Substitutions in a nanobody against a restriction endonuclease subunit S

The target is restriction endonuclease subunit S from Alteromonadales, possibly a single domain of it: MQLANVVTIKNGRTFATGIKAHPEPTHKVVQLRDVDERSIDWDRLVDIRIETNRKVGTLEQDQILIVAKGPEKSAVYIDEPAFNNVVATQHFLVLTVNDKETLLPKFLYHYLSSGPIQAWLNGNAGGSYQSSLSKTSLSKLPFPSLSIEQQSLVLEGVESVETEVQLYATLIRARKQQLDQIFSELLKR

The starting nanobody, numbered sequentially along its chain, is: EVQLVESGGGLVQAGGFLRLSCELRGSTFSMTLDAWFRQAPGKEREFVAGMLRGAFYAEFVKGRFTISRDNAKSTVYLQMSSLKPEDTAIYFCARFAVKRRGNRREVLEYWGRGTQVTVSS

A model of the two together, with the target as the first chain:
Amino acid sequence: MQLANVVTIKNGRTFATGIKAHPEPTHKVVQLRDVDERSIDWDRLVDIRIETNRKVGTLEQDQILIVAKGPEKSAVYIDEPAFNNVVATQHFLVLTVNDKETLLPKFLYHYLSSGPIQAWLNGNAGGSYQSSLSKTSLSKLPFPSLSIEQQSLVLEGVESVETEVQLYATLIRARKQQLDQIFSELLKR
Amino acid sequence: EVQLVESGGGLVQAGGFLRLSCELRGSTFSMTLDAWFRQAPGKEREFVAGMLRGAFYAEFVKGRFTISRDNAKSTVYLQMSSLKPEDTAIYFCARFAVKRRGNRREVLEYWGRGTQVTVSS
């Protein structure tokens, strides 16, 4: 099936005059510079003013941002937003799972972040690594039909691998500390 | 919540043996790195041995120490042999675990209070 069957995709907000801090703000904005691979730096968001009679779409828990512009189409999972008045710029696509009883938002996040899917996204972004990923292109992403139980098993595997990697990194750091001790002793001579 | 209690340190002659034990009390994690570190006077704390899926040793160990883990007793051991005066230090047990925090992983560190090992010539 296609991604659009299970997810609602919306463009981020366009700012015609750029983004500038406002003394009487109504919202905070997430820009590309505020995203560190997998997370938003909530404390550094620019405070802006949006004046409109229309409802302003804001970021909510369990949504996924995907970077639409540039060589990498990185995904960010919104776990616990720090504020309830945050908007994303047009450099992002905002994904909302239609039915959380059939699709786990975290499974979608890891699927989009996987190597094969990243390769697919770059191949459908219109040529070069710097092409924008459109809502239309993303809507056509092939998506597997898995039960909640199967999705949960995949997530357990992801958690186990990432935990193991982190603990090996800790071990590597401890082993390398011995080099610093060697040079510290040399300096004392 | 998590508490590490070392034992087995003491005074021993060069060439001797000691077995250090670390009882790990408190919550359980599915995967941990359990390790021994040491700190001699005037030096920084340094890695001695670690256990994750297998055993890993600092180069200075040179086969003299063996780390092992008994999951039934929640205990990690350091079997020390061919001890040298330069092995004199406070030996610390440590447990490293990973806690998920949103999209990020945080390494949690738990340390014992240490046990003194003194090797006389």
């Amino acid at each position: 099936m296609q991604l659009a069957n299970v997810v609602t995709i919306k463009n981020g907000r366009t700012f015609a005059t750029g983004i500038k801090a406002h003394p009487e703000p109504t919202h905070k904005v997430v820009q590309l510079r505020d995203v560190d691979e997998r997370s938003i730096d909530w404390d550094r968001l620019v405070d802006i003013r949006i004046e409109t009679n229309r409802k302003v779409g804001t970021l909510e828990q369990d949504q996924i941002l995907i970077v639409a512009k540039g060589p990498e189409k990185s995904a960010v999972y919104i776990d616990e937003p720090a504020f309830n008045n945050v908007v994303a710029t047009q450099h992002f696509l905002v994904l909302t799972v239609n039915d959380k009883e059939t699709l786990l938002p975290k499974f979608l996040y890891h699927y989009l972040s996987s190597g094969p899917i990243q390769a697919w996204l770059n191949g459908n972004a219109g040529g070069s690594y710097q092409s924008s990923l459109s809502k239309t292109s993303l809507s056509k992403l092939p998506f597997p039909s898995l039960s909640i139980e199967q999705q949960s098993l995949v997530l357990e595997g992801v958690e186990s691998v990432e935990t193991e990697v982190q603990l090996y990194a800790t071990l590597i750091r401890a082993r390398k500390q011995q080099l610093d001790q060697i040079f510290s002793e040399l300096l004392k001579r | 919540e998590v508490q590490l209690v070392e034992s087995g340190g003491g005074l021993v002659q060069a060439g001797g043996f000691l077995r250090l034990s670390c009882e790990l009390r408190g919550s359980t994690f599915s995967m941990t790195l359990d390790a021994w570190f040491r700190q001699a006077p005037g030096k920084e704390r340094e890695f001695v041995a670690g256990m994750l899926r297998g055993a890993f040793y600092a180069e200075f160990v040179k086969g003299r120490f063996t780390i092992s883990r008994d999951n039934a007793k929640s205990t990690v051991y350091l079997q020390m042999s061919s001890l040298k005066p330069e092995d004199t230090a406070i030996y610390f047990c440590a447990r490293f675990a990973v806690k998920r925090r949103g999209n990020r992983r945080e390494v949690l560190e738990y340390w014992g209070r240490g046990t003194q090992v003194t090797v006389s010539s």

All structures and effects described here come from a computational model, not from measurement, and real binding may differ.

E59P/F96L is predicted to diminish binding sharply. In the parent, the nanobody's F96 in CDR3 rests against target T170, while E59 in CDR2 makes no lasting contact. The variant cannot be placed reliably on the target. Leucine may cover T170 less well, or proline may distort CDR2.

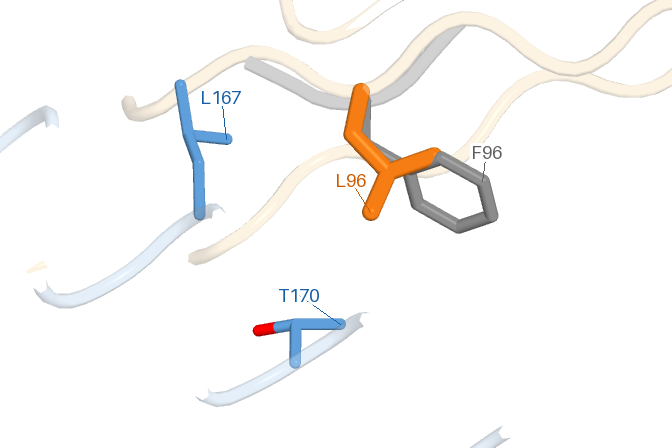
F96L beside target L167 and T170, with the old side chain gray, the new one orange and target residues blue. Here and below, any dashes link polar atoms that lie close in one sampled model; the description keeps to bonds found in a majority of the models.

M31S/N103V gives a predicted loss, with no dependable binding position. M31 in CDR1 lies across target T163, E164 and L167, a span too long for serine. N103 in CDR3 hydrogen bonds to the target backbone at R38 and Y77, which a valine side chain cannot do. Either could explain the result.

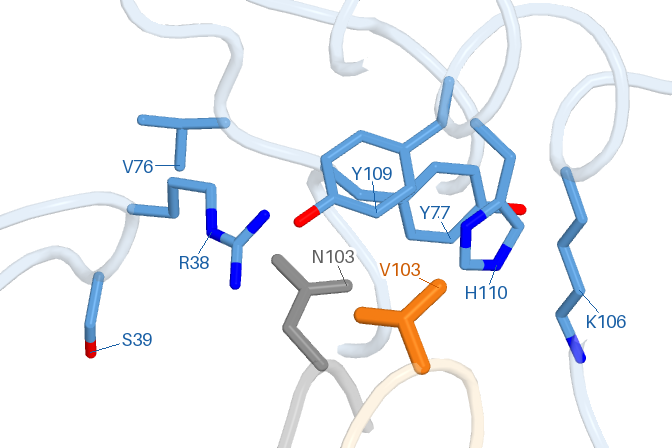
N103V with target residues including R38, Y77 and Y109.

With L33Y/F56N, the predicted loss is large and the docking uncertain. L33 in CDR1 fits against target L167, T170 and L171, and F56 in CDR2 covers Y168 and L171. Tyrosine may crowd this largely hydrophobic stretch of helix, while asparagine offers it little nonpolar surface.

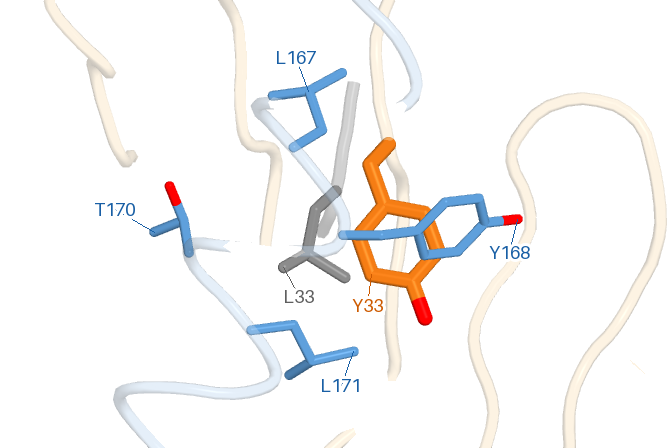
L33Y among target L167, Y168, T170 and L171.

F96Y/R104L is predicted to diminish binding greatly, and the model settles on no clear arrangement. Nanobody R104 has no consistent partner on the target, whereas F96 touches T170. Both replacements for F96 have now fared badly, suggesting a close fit, though each came with another substitution.

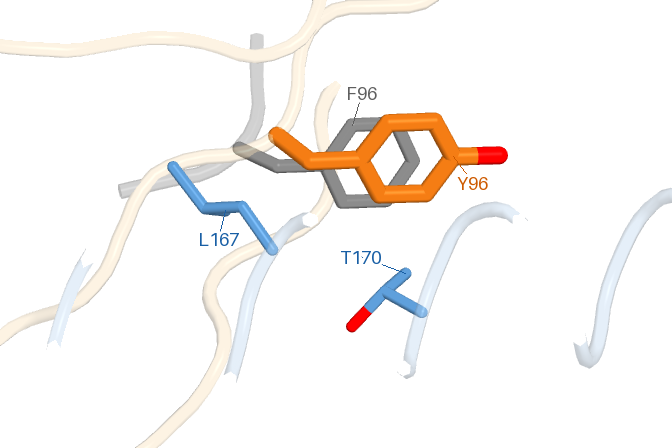
F96Y next to target L167 and T170.

L52F/R53G, in CDR2, brings a large predicted loss and no trustworthy complex. The parent's L52 sits against target L167 and Y168, and R53 forms a salt bridge with E164. Glycine gives up that charge pair and may loosen the loop, while phenylalanine may be too bulky.

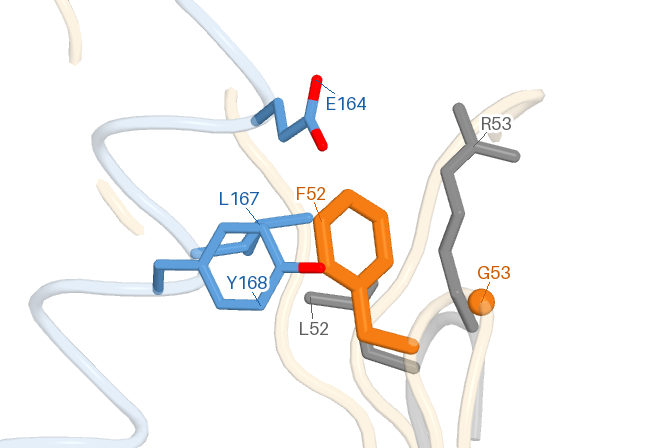
L52F and R53G with target E164, L167 and Y168.

F56H/R100T is predicted to boost binding. R100 in CDR3 pairs with target E159 but also sits near the positive K106. Threonine only grazes E159, so it plausibly sheds a repulsion at the price of a salt bridge. H56 keeps the contact with target L171 and lets go of Y168, which nanobody R53 now touches. The backbone hydrogen bond from nanobody Y57 to target R175 drops out. This design becomes the parent.

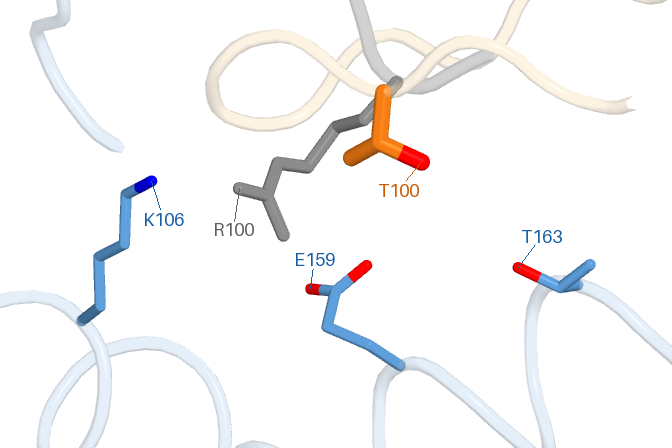
R100T near target K106, E159 and T163.

N103S/R105L, in CDR3, yields a predicted gain. In this parent, N103 bonds to the backbone of target R38 and touches Y109. The smaller serine nestles against R38, Y77 and Y109, hydrogen bonding to R38 and Y77 through both its side chain and its backbone.

At position 105, leucine gives up arginine's salt bridge with target E159 but ends its close approach to the like-charged R38, and lies against E162 and Q166. The backbone of nanobody L52 also gains a hydrogen bond to Y168. Both substitutions carry forward.

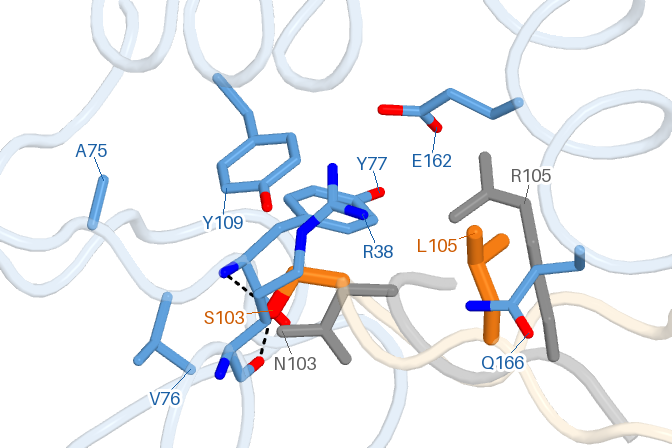
N103S and R105L with target residues including R38, Y77, Y109, E162 and Q166.

T32S/Y57R is predicted to diminish binding severely, leaving the nanobody's placement unresolved. T32 in CDR1 only brushes target L167, and Y57 in CDR2 bonds to R175 through its backbone in this parent. These contacts do not explain so large an effect, though an arginine near R175 might be repelled.

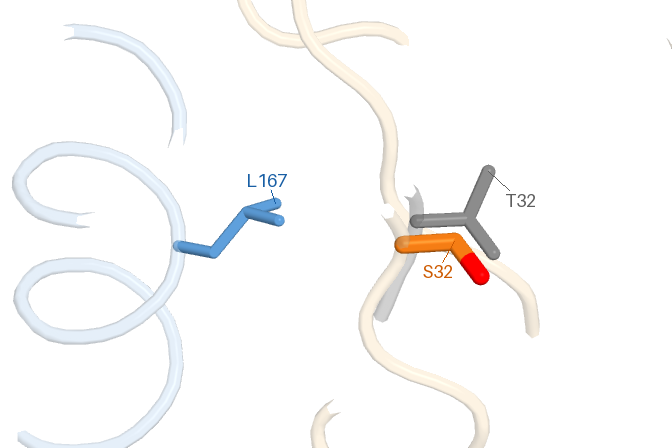
T32S beside target L167.

For L52A/H56N, the model predicts a large loss. Alanine still touches target Y168 but loses L167 and the backbone hydrogen bond to Y168. Asparagine stays against L171, as histidine did. Elsewhere, nanobody R53 leaves Y168 and the S103 backbone loses its bond to target R38. The smaller side chains probably leave the helix poorly covered.

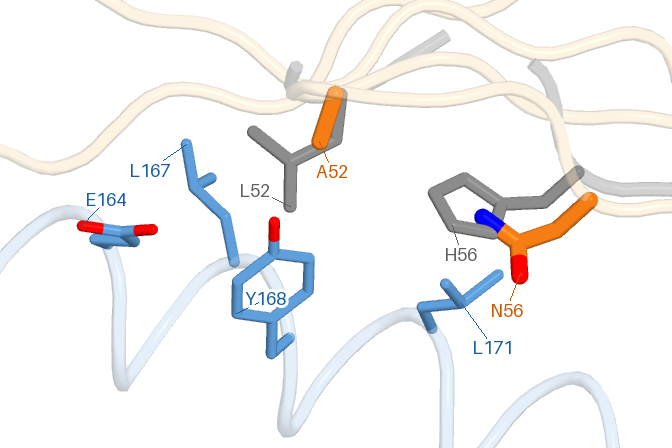
L52A and H56N with target E164, L167, Y168 and L171.

H56F/S103N restores two starting residues and is predicted to diminish binding. Phenylalanine regains target Y168, but nanobody L52 and R53 lose their hydrogen bond and packing there, respectively. Asparagine keeps its bond to the backbone of target R38 but not those to Y77. The result supports keeping H56 and S103, without separating their contributions.

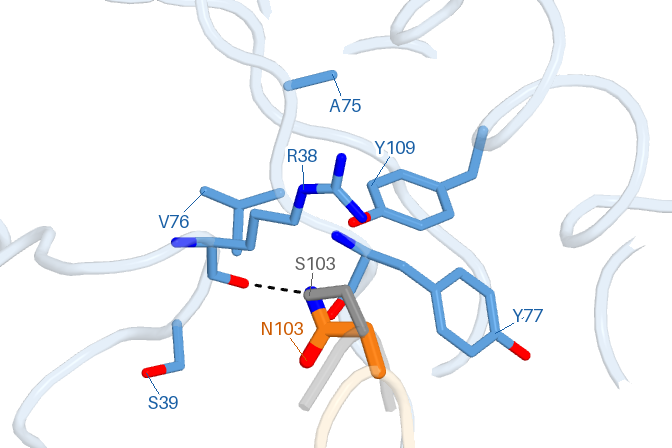
S103N with target residues including R38, Y77 and Y109.

A58S/T100Y is predicted to boost binding. In CDR2, A58 hardly reaches target Q178, whereas serine's hydroxyl hydrogen bonds to it. In CDR3, T100 just skims target K106, while tyrosine lies along E159 and E162 and hydrogen bonds to E162. Its ring seems to supply arginine's reach without the positive charge. Nanobody V98 and V107 pick up contact with Q166 as L105 loses it. This is the new parent.

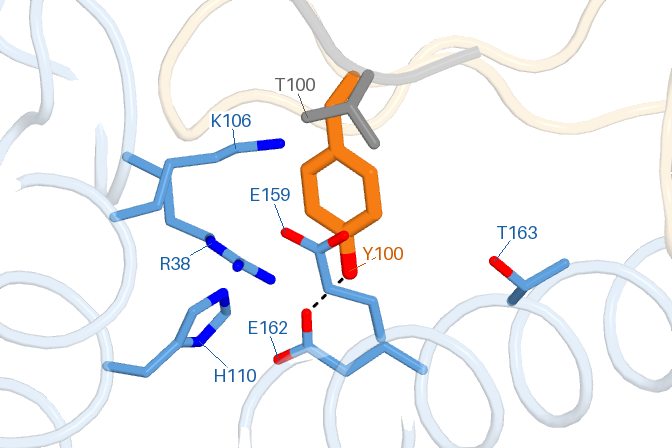
T100Y with target residues including K106, E159 and E162.

A large predicted loss follows S58L/L105N. Leucine cannot keep serine's hydrogen bond to target Q178 and meets Y168 instead, while asparagine only grazes E162 and Q166. Nanobody R53 loses its salt bridge to E164, and both it and L52 lose interactions with Y168. New contacts from nanobody F60 to L171 and Y100 to H110 apparently fail to compensate.

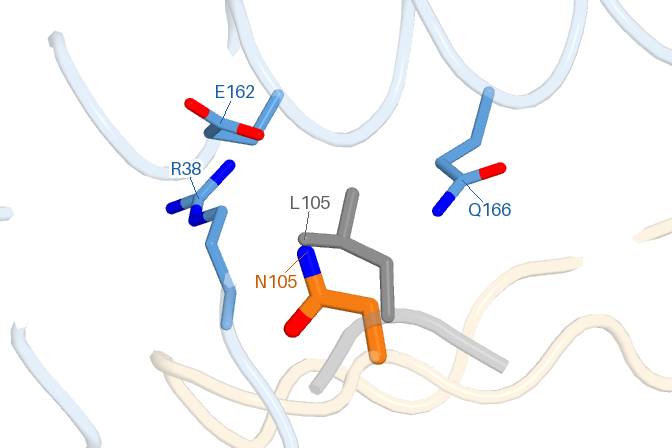
L105N near target R38, E162 and Q166.

G102E/S103G is predicted to diminish binding steeply. The G102 backbone hydrogen bonds to target D79. Glutamate loses that bond and presses against D79, probably an unfavorable meeting of acids. Glycine at 103 gives up all of serine's contacts with R38 and Y77, making only a backbone hydrogen bond to Y109.

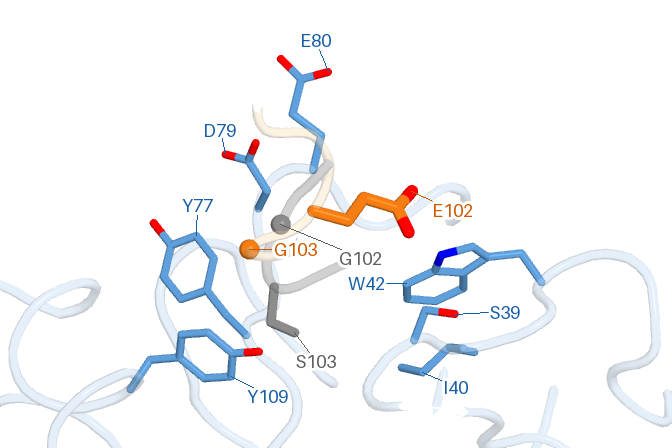
G102E and S103G with target residues including Y77, D79 and Y109.

L52V/S103N produces a predicted loss. Valine still touches target L167 and Y168, but the backbone bond to Y168 disappears, as does nanobody R53's contact there. Asparagine keeps much of serine's hydrogen bonding this time, yet loses Y109 and the backbone-to-backbone bond with Y77. Both sites appear to fit a little less snugly.

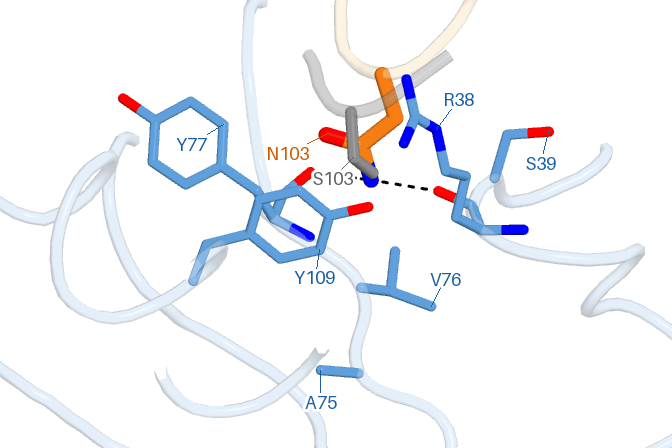
S103N beside target R38, Y77 and Y109.

L33Q/G102Y is predicted to diminish binding heavily, and no reliable complex emerges. Glutamine brings a polar amide to the patch formed by target L167, T170 and L171. Tyrosine replaces a glycine whose flexibility may help CDR3 reach D79. Either change could be disruptive.

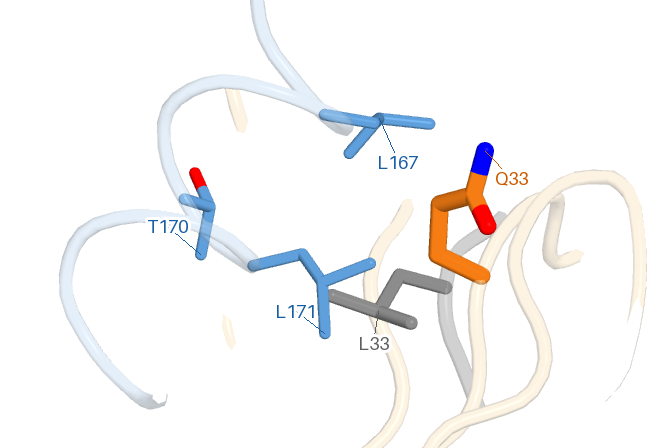
L33Q laid onto the earlier design's pose, with target L167, T170 and L171.

H56F/S103N, now made in the parent carrying S58 and Y100, again gives a predicted loss. F56 reaches target Y168 while L52's hydrogen bond and R53's packing there vanish, hinting that the larger ring competes with its neighbors. N103 touches R38, Y77 and Y109 but lacks serine's hydrogen bonds to Y77.

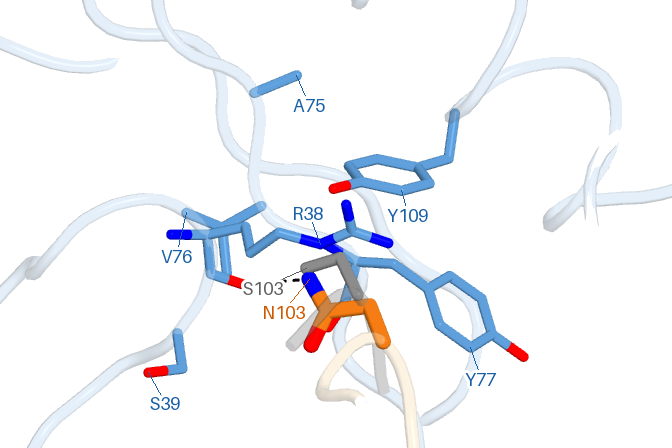
S103N among target residues including R38, S39, Y77 and Y109.

H56K/L105Y is predicted to diminish binding. Lysine maintains the contact with target L171, while tyrosine touches Q166 in place of E162. Nanobody Y100 loses its hydrogen bond to E162, V98 leaves Q166, and L52 loses its bond to Y168. The bulkier residue at 105 may be unsettling CDR3, though lysine could share the blame.

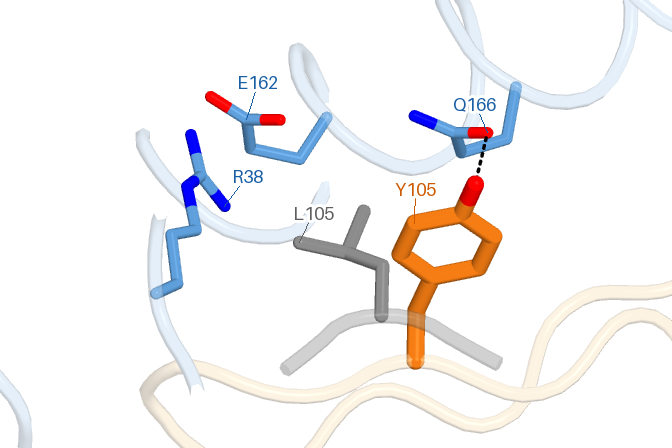
L105Y with target R38, E162 and Q166.

The best design overall carries F56H/A58S/R100Y/N103S/R105L. It has a confidently modelled interface and a large predicted gain over the starting nanobody.

Its sequence is: EVQLVESGGGLVQAGGFLRLSCELRGSTFSMTLDAWFRQAPGKEREFVAGMLRGAHYSEFVKGRFTISRDNAKSTVYLQMSSLKPEDTAIYFCARFAVKYRGSRLEVLEYWGRGTQVTVSS

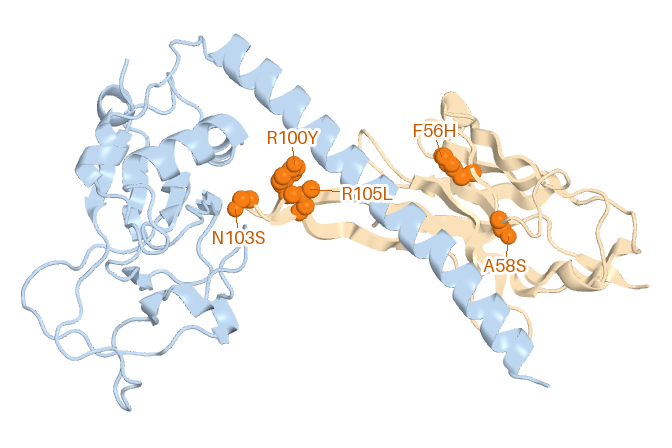
The whole final complex, with the target pale blue, the nanobody pale orange and side chains that differ from the start as orange spheres.

The predictions favor a binder that covers the target helix around L167, Y168, T170, L171 and A174 with well-fitted nonpolar side chains. The nanobody's M31, L33, L52, F96 and V98 do this along with framework F37 and F47. Histidine at 56 touches L171 and seems to leave room at Y168. Around that core, the favored arrangement pairs nanobody R53 with target E164, E59 with R175, and a small hydroxyl at 58 with Q178.

In CDR3, the predictions favor uncharged residues at 100 and 105, here tyrosine and leucine, probably because the target's acidic E159 and E162 lie near the basic K106 and R38. They also favor glycine at 102 beside D79 and serine at 103 against the backbone of R38 and Y77. Since substitutions always came in pairs, individual preferences remain inferences. With that caveat, the model argues against resizing L52 or F96, putting polar groups at 31 or 33, placing an acid next to D79, or giving up the hydrogen bonds made by S58 and S103.